Student: What surface does this minibinder cover on the DNA-binding protein Tneu_1679 from Pyrobaculum neutrophilum?

The target is: MAEGGYEDRELEELRRKKLEELQKKAELERQAQIAAAQRRIALKKILTPAALARLDNIRVVRPELAEALEQQLIALASSGRVRVPIDEDTLKEILEAVYSQSKREYRFRL

The starting binder is: SSVDEAVRLAEKYLRLEDPEKLISVLKSVRLKLLNFVQNRVDVSPELLEKYKGYVMAMIIVKVVRRRARAEGGGEEEDD

Here is the predicted structure of the unmutated complex.
């Protein structure tokens, strides 16, 4: 009985710590989901539906590029630095310029 | 370092909302970072991400402004 009481106390403390860890993890995930939803709402105001669809396709193939585009588009639009909405053809030109810029940088290394 | 100076200037001009100066500073940051990579100087991941962000912002502003001018049909900057 005394030994069972000692182990029960340790087991209860471990269970409590695990529950707190799971609750913190769930809260972080919920906050991440809210932030992602807020970013999506902002993007819908910044991009035409066709441009948003192209960004979604880019996110599947090159997620780092899509995230970089999202961050800069939101920052520039919220500061009034770019005129919105941005259509699909404009987004395509941005992507072409990103590719062309990388290619020029590679050539200058030589 | 000269790279830290270039990043600090870019951060300053991002707040000034002058797109011509922003573009000029971002070009300088890009050139300095390319030079460091060519000379095998280690660049922190944080600095590299700031560089990528500034280059992306430069490209977006240039393309959007160019298309807005073409769409407007007017080049009222001269009379």
């Amino acid at each position: 009985m005394a030994e069972g009481g000692y182990e029960d106390r340790e087991l209860e403390e471990l269970r409590r710590k695990k529950l707190e860890e799971l609750q913190k993890k769930a809260e972080l995930e919920r906050q991440a989901q809210i932030a992602a939803a807020q970013r999506r709402i902002a993007l819908k105001k910044i991009l035409t539906p066709a441009a948003l669809a192209r960004l979604d396709n880019i996110r599947v193939v090159r997620p780092e590029l899509a995230e970089a585009l999202e961050q800069q588009l939101i920052a520039l639009a919220s500061s009034g630095r770019v005129r919105v909405p941005i259509d699909e053809d404009t987004l395509k030109e941005i992507l072409e310029a990103v590719y062309s810029q990388s290619k020029r940088e590679y050539r200058f290394r030589l | 370092s000269s790279v830290d100076e270039a990043v600090r200037l870019a951060e300053k001009y991002l707040r000034l909302e002058d797109p011509e100066k922003l573009i000029s500073v971002l070009k300088s940051v890009r050139l300095k970072l390319l030079n460091f990579v060519q000379n095998r100087v280690d660049v922190s991941p944080e600095l590299l991400e700031k560089y990528k962000g500034y280059v992306m912002a430069m490209i977006i502003v240039k393309v959007v402004r160019r298309r807005a001018r073409a769409e407007g049909g007017g080049e009222e900057e001269d009379d």

Tutor: A mostly helical surface, where target Leu69, Leu73, Leu76, Ile94 and Val98 form a hydrophobic patch bordered by acidic Asp89 and Glu93 and polar Gln101. The binder's fourth helix lies across it. The structures and binding effects here are all predictions from modelled interfaces, not measurements. Each step makes swaps in the parent, the best design so far.

Student: What happens with p.Ser44Asp and p.Leu48Lys?

Tutor: Binder Ser44, in a loop, and Leu48, in helix 4, have no lasting target contact. Predicted affinity is about the same, so the parent stays. Neither replacement reaches the target, which may explain that, although some contacts change elsewhere.

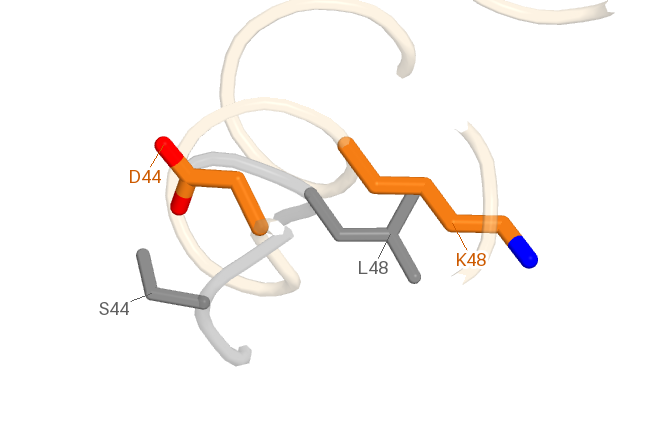
Swaps p.Leu48Lys and p.Ser44Asp appear with old side chains gray and new ones orange; target residues, blue in close-ups, are too distant to draw here. In every panel, a dashed line is a polar contact in that particular model; the discussion ignores those that don't recur across predictions.

Student: And p.Leu48Lys with p.Ala57Gly?

Tutor: Leu48 is off the interface, while Ala57, also in helix 4, rests against target Leu76. Predicted affinity rises slightly, making this the parent. Gly57 only grazes target Gln72 and Leu76, the binder shifts, and its Ile59 leaves target Ile94. Lys48 touches nothing, so perhaps removing the methyl group lets the helix settle differently, but that swap isn't isolated.

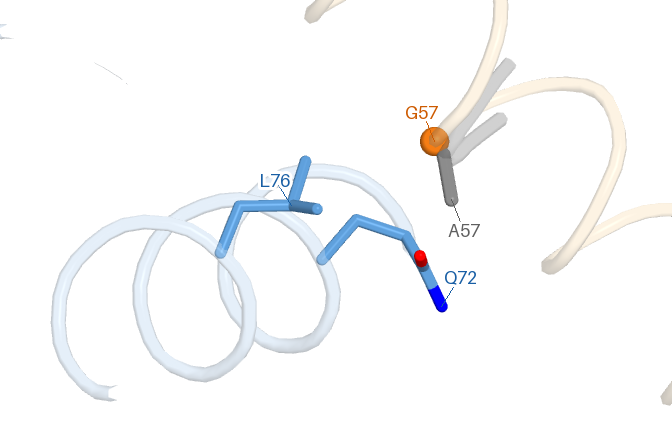
The swap p.Ala57Gly is shown beside target Gln72 and Leu76.

Student: What about p.Leu16Lys, p.Ser24Ala and p.Ser44Asp?

Tutor: These sit in binder helix 1, helix 2 and a loop, none steadily touching the target. Predicted binding is slightly stronger, and all three carry forward. The new residues also stay off the target, though binder Asn35 now meets target Gln101. Alanine generally suits a helix better than serine, but the contacts offer no direct explanation.

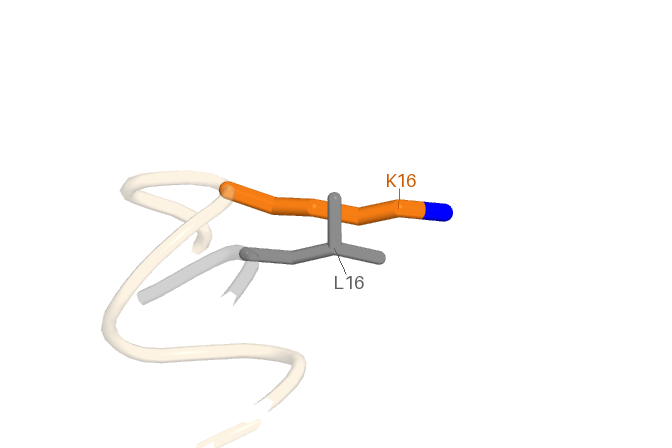
The swap p.Leu16Lys is shown with no target residue near enough to draw.

Student: How do p.Asn35Glu, p.Ile60Val and p.Arg67Glu fare?

Tutor: Asn35, in helix 3, touches target Gln101. In helix 4, Ile60 nestles among target Leu69, Gln72, Leu73, Leu76 and Ile94, while Arg67 lies against target Asp89, hydrogen-bonds to Thr90 and forms a salt bridge with Glu93. Predicted affinity falls sharply, and the parent stays. The binder can't be placed reliably, so new contacts are unknown. Plausibly valine underfills the hydrophobic patch and Glu67 repels the acidic edge, but the blame can't be divided.

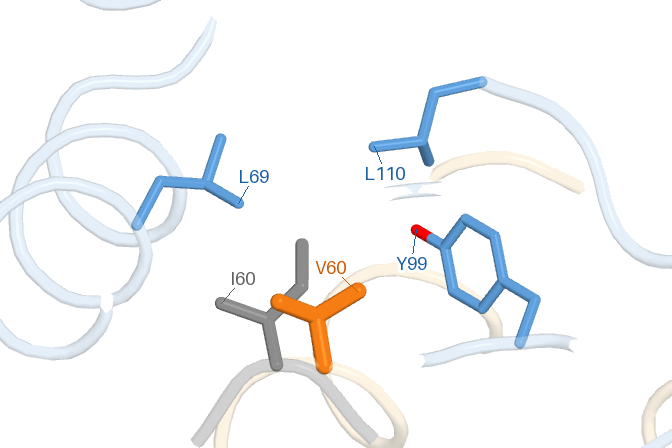
The swap p.Ile60Val is shown with target Leu69, Tyr99 and Leu110, the old binder overlaid on the new pose.

Student: What do p.Lys32Arg and p.Gly57Met do?

Tutor: Lys32, in helix 3, brushes target Gln101, and Gly57 skims target Gln72 and Leu76. The pair is computed to be unfavorable and is dropped. Arg32 has no steady partner. Met57 presses on target Leu76, while binder Ile60 loses target Leu69 and Gln72, and like charges approach each other elsewhere. Bulk at 57 may wedge the helix away from the patch, though Arg32 could contribute.

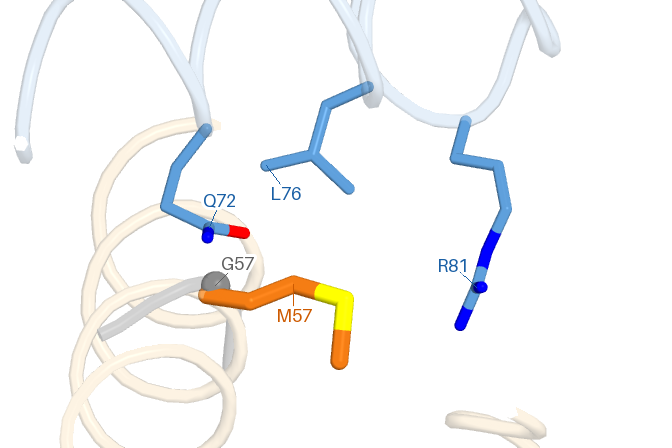
The swap p.Gly57Met appears with target Gln72, Leu76 and Arg81.

Student: And p.Leu34Thr with p.Asn39Arg?

Tutor: Both are in helix 3, where Leu34 lightly touches target Gln101 and Asn39 has no regular contact. They are predicted to weaken binding, so neither is kept. Thr34 hydrogen-bonds to target Gln101 and Arg39 meets target Leu110, but binder Asn35 loses its packing against Gln101, and binder Lys32 nears target Arg104. That loss and the repulsion between positive charges may outweigh the additions.

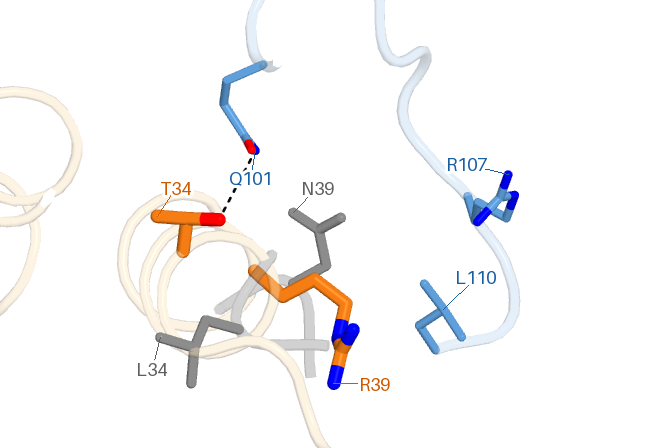
Swaps p.Asn39Arg and p.Leu34Thr appear with target Gln101, Arg107 and Leu110, the old binder overlaid on the new pose.

Student: What about p.Lys32His, p.Asn35Tyr and p.Gln38Tyr?

Tutor: Along helix 3, Lys32 brushes target Gln101, Asn35 rests against it, and Gln38 has no steady partner in this parent. The combination is expected to enhance affinity and becomes the parent. Tyr35 lies against target Val98 and Gln101, with a backbone hydrogen bond to the latter. His32 still only grazes Gln101, and Tyr38 stays free. The ring at 35 probably extends coverage of the hydrophobic patch, although the three swaps aren't separated.

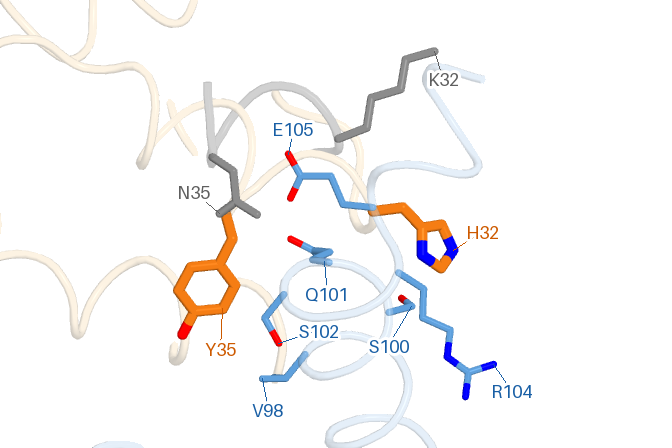
Swaps p.Asn35Tyr and p.Lys32His appear with target residues including Val98, Gln101 and Arg104.

Student: What comes of p.Tyr35Thr, p.Ile60Val and p.Arg67Tyr?

Tutor: Tyr35 covers target Val98 and Gln101, Ile60 sits in the hydrophobic patch, and Arg67 pairs with target Glu93. Predicted binding is far weaker, and the parent stands. No trustworthy arrangement of the complex emerges. Smaller side chains at 35 and 60 likely sacrifice packing, and tyrosine at 67 cannot supply a salt bridge. Both this set and the earlier one containing Val60 also remove Arg67, so valine's own effect is unknown.

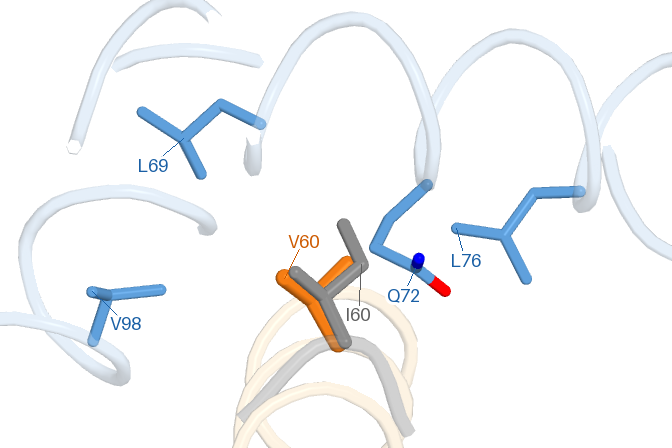
The swap p.Ile60Val appears with target Leu69, Gln72, Leu76 and Val98, the old binder overlaid on the new pose.

Student: And p.Tyr35Asn with p.Phe36Asp?

Tutor: Tyr35 has those same contacts, and its neighbor Phe36 skims target Gln101 and Glu105. Predicted affinity is essentially unchanged, so the parent remains. Asn35 hydrogen-bonds to target Ser100 and Gln101, and Asp36 forms a salt bridge with target Arg104. These polar contacts may compensate for losing the tyrosine ring.

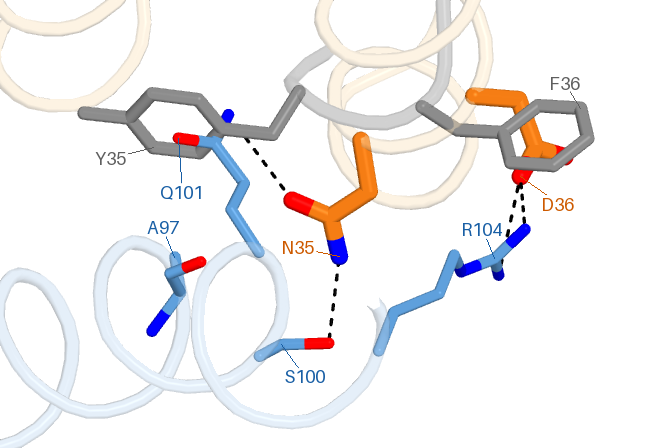
Swaps p.Tyr35Asn and p.Phe36Asp appear with target Ala97, Ser100, Gln101 and Arg104, the old binder overlaid on the new pose.

Student: How about p.His32Lys and p.Arg67Lys?

Tutor: His32 grazes target Gln101, while Arg67 engages target Asp89, Thr90 and Glu93. This step is expected to reduce affinity and isn't kept. Lys32 gains a backbone hydrogen bond to target Arg104. Lys67 retains the Glu93 salt bridge but loses the Asp89 contact and the Thr90 hydrogen bond. Charge alone may be insufficient: arginine's broad guanidinium group can reach several partners more readily than lysine's amine.

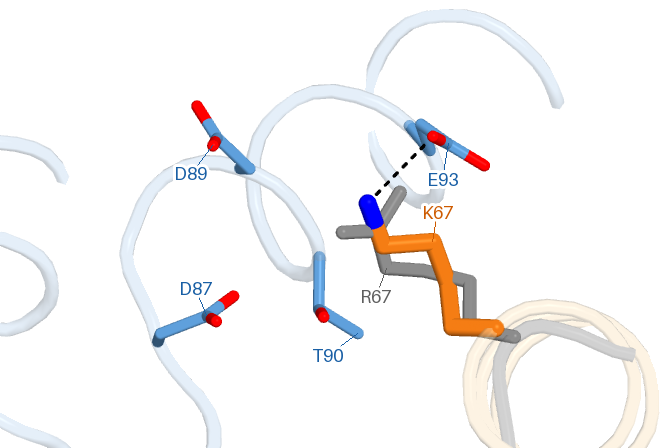
The swap p.Arg67Lys is shown with target Asp87, Asp89, Thr90 and Glu93.

Student: What if p.His32Lys, p.Phe36Asp and p.Arg67Lys come together?

Tutor: His32 and Phe36 both lightly touch target Gln101, and Arg67 holds the acidic edge. Predicted affinity falls, leaving the parent in place. Lys32 makes a backbone hydrogen bond to Gln101, but binder Tyr35 loses its hold there, and Asp36 forms no salt bridge this time. Lys67 again misses target Asp89 and the Thr90 hydrogen bond, consistent with a preference for arginine.

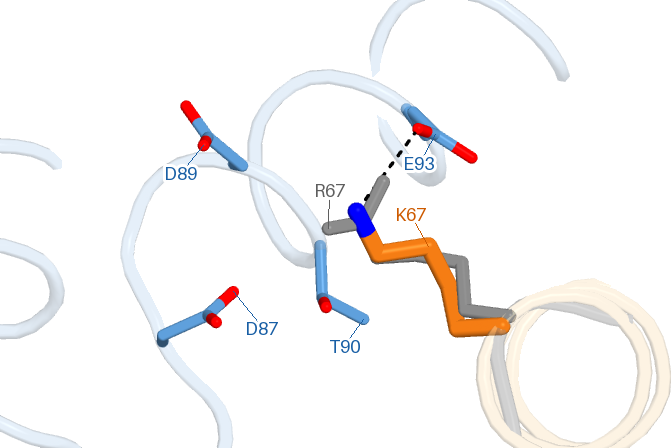
Target Asp87, Asp89, Thr90 and Glu93 are drawn around p.Arg67Lys.

Student: What happens with p.Arg40Trp, p.Met56Gly and p.Val64Phe?

Tutor: Arg40, in helix 3, is off the interface. In helix 4, Met56 fits against target Ala68, Leu69, Gln72 and Val98, while Val64 skims target Val82, Arg83, Ile86 and Thr90. The set is computed to be highly unfavorable and is discarded. The binder's placement becomes uncertain. Glycine at 56 would remove a well-packed side chain and could loosen the helix, though either new aromatic ring might also interfere.

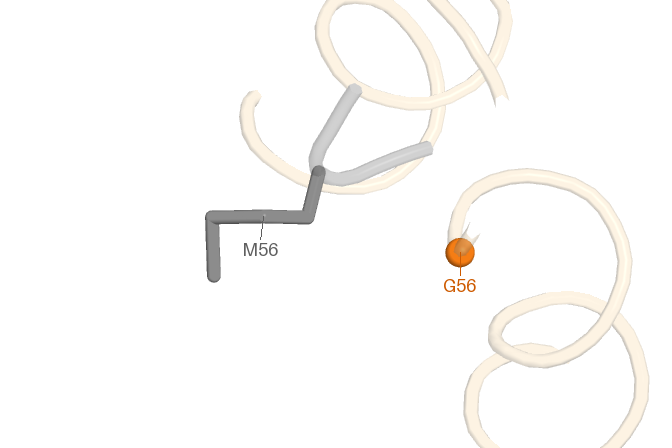
The swap p.Met56Gly is shown with the old binder overlaid on the new pose and no target residue near enough to draw.

Student: And p.Lys12Leu, p.His32Lys and p.Tyr51Phe?

Tutor: Lys12, in helix 1, and Tyr51, in helix 4, lack steady contacts in the parent, and His32 brushes target Gln101. Predicted binding is about as strong as before, so the parent stays. None of the replacements engages the target. Lysine at 32 thus seems tolerated, which points to Lys67 as the likelier liability where the two occur together.

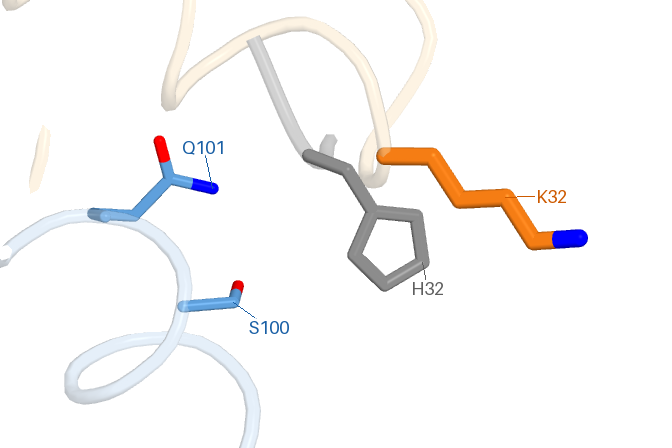
The swap p.His32Lys appears near target Ser100 and Gln101.

Student: What do p.Tyr35Asn and p.Arg65His do?

Tutor: Tyr35 lies against target Val98 and Gln101, while Arg65, in helix 4, has no lasting contact. Predicted binding is weaker, and the swaps are dropped. Asn35 hydrogen-bonds to the backbone of target Ala97 and Val98 but leaves Gln101, and binder Met56 loses Val98. His65 touches nothing. Losing the ring may be costly without Asp36 to compensate, though an indirect effect of His65 is possible.

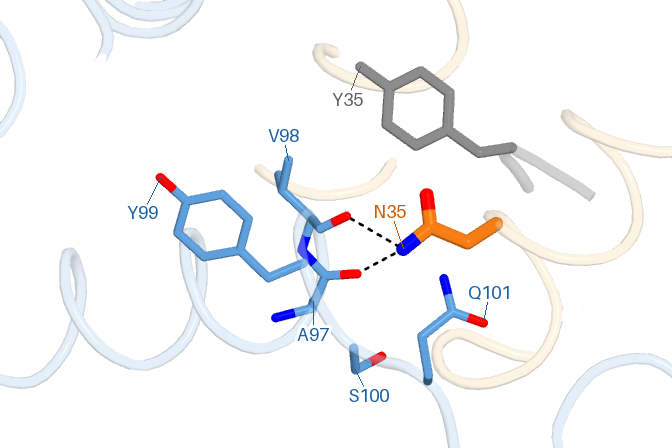
The swap p.Tyr35Asn appears with target Ala97 through Gln101.

Student: Which design is best overall?

Tutor: The one carrying p.Leu16Lys, p.Ser24Ala, p.Lys32His, p.Asn35Tyr, p.Gln38Tyr, p.Ser44Asp, p.Leu48Lys and p.Ala57Gly. Its predicted binding is far stronger than the starting binder's, and its interface is modelled with confidence.

Its sequence is: SSVDEAVRLAEKYLRKEDPEKLIAVLKSVRLHLLYFVYNRVDVDPELKEKYKGYVMGMIIVKVVRRRARAEGGGEEEDD

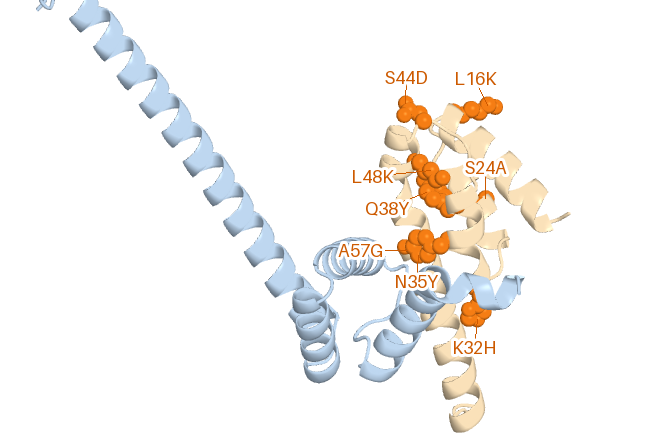
The final complex shows the target in pale blue and the binder in pale orange, with side chains that differ from the start as orange spheres.

Student: So what does this target want from a binder?

Tutor: The predictions favor a helix that lays hydrophobic Met56, Ile59, Ile60, Val61 and Val63 over the target's leucine-rich patch, with a very small residue at 57. At the acidic edge they favor binder Arg66 and Arg67 pairing with target Glu93, with Arg67 also reaching Asp89 and Thr90. From helix 3, they favor tyrosine at 35 against target Val98 and Gln101, although binder Asn35 with Asp36 does about as well.

Since the swaps come in groups, the cautions are inferences: avoid shrinking binder positions 56 and 60, adding bulk at 57, or replacing Arg67, even with lysine. Extra polar contacts at the rim don't reliably raise predicted affinity, so preserve the central packing first.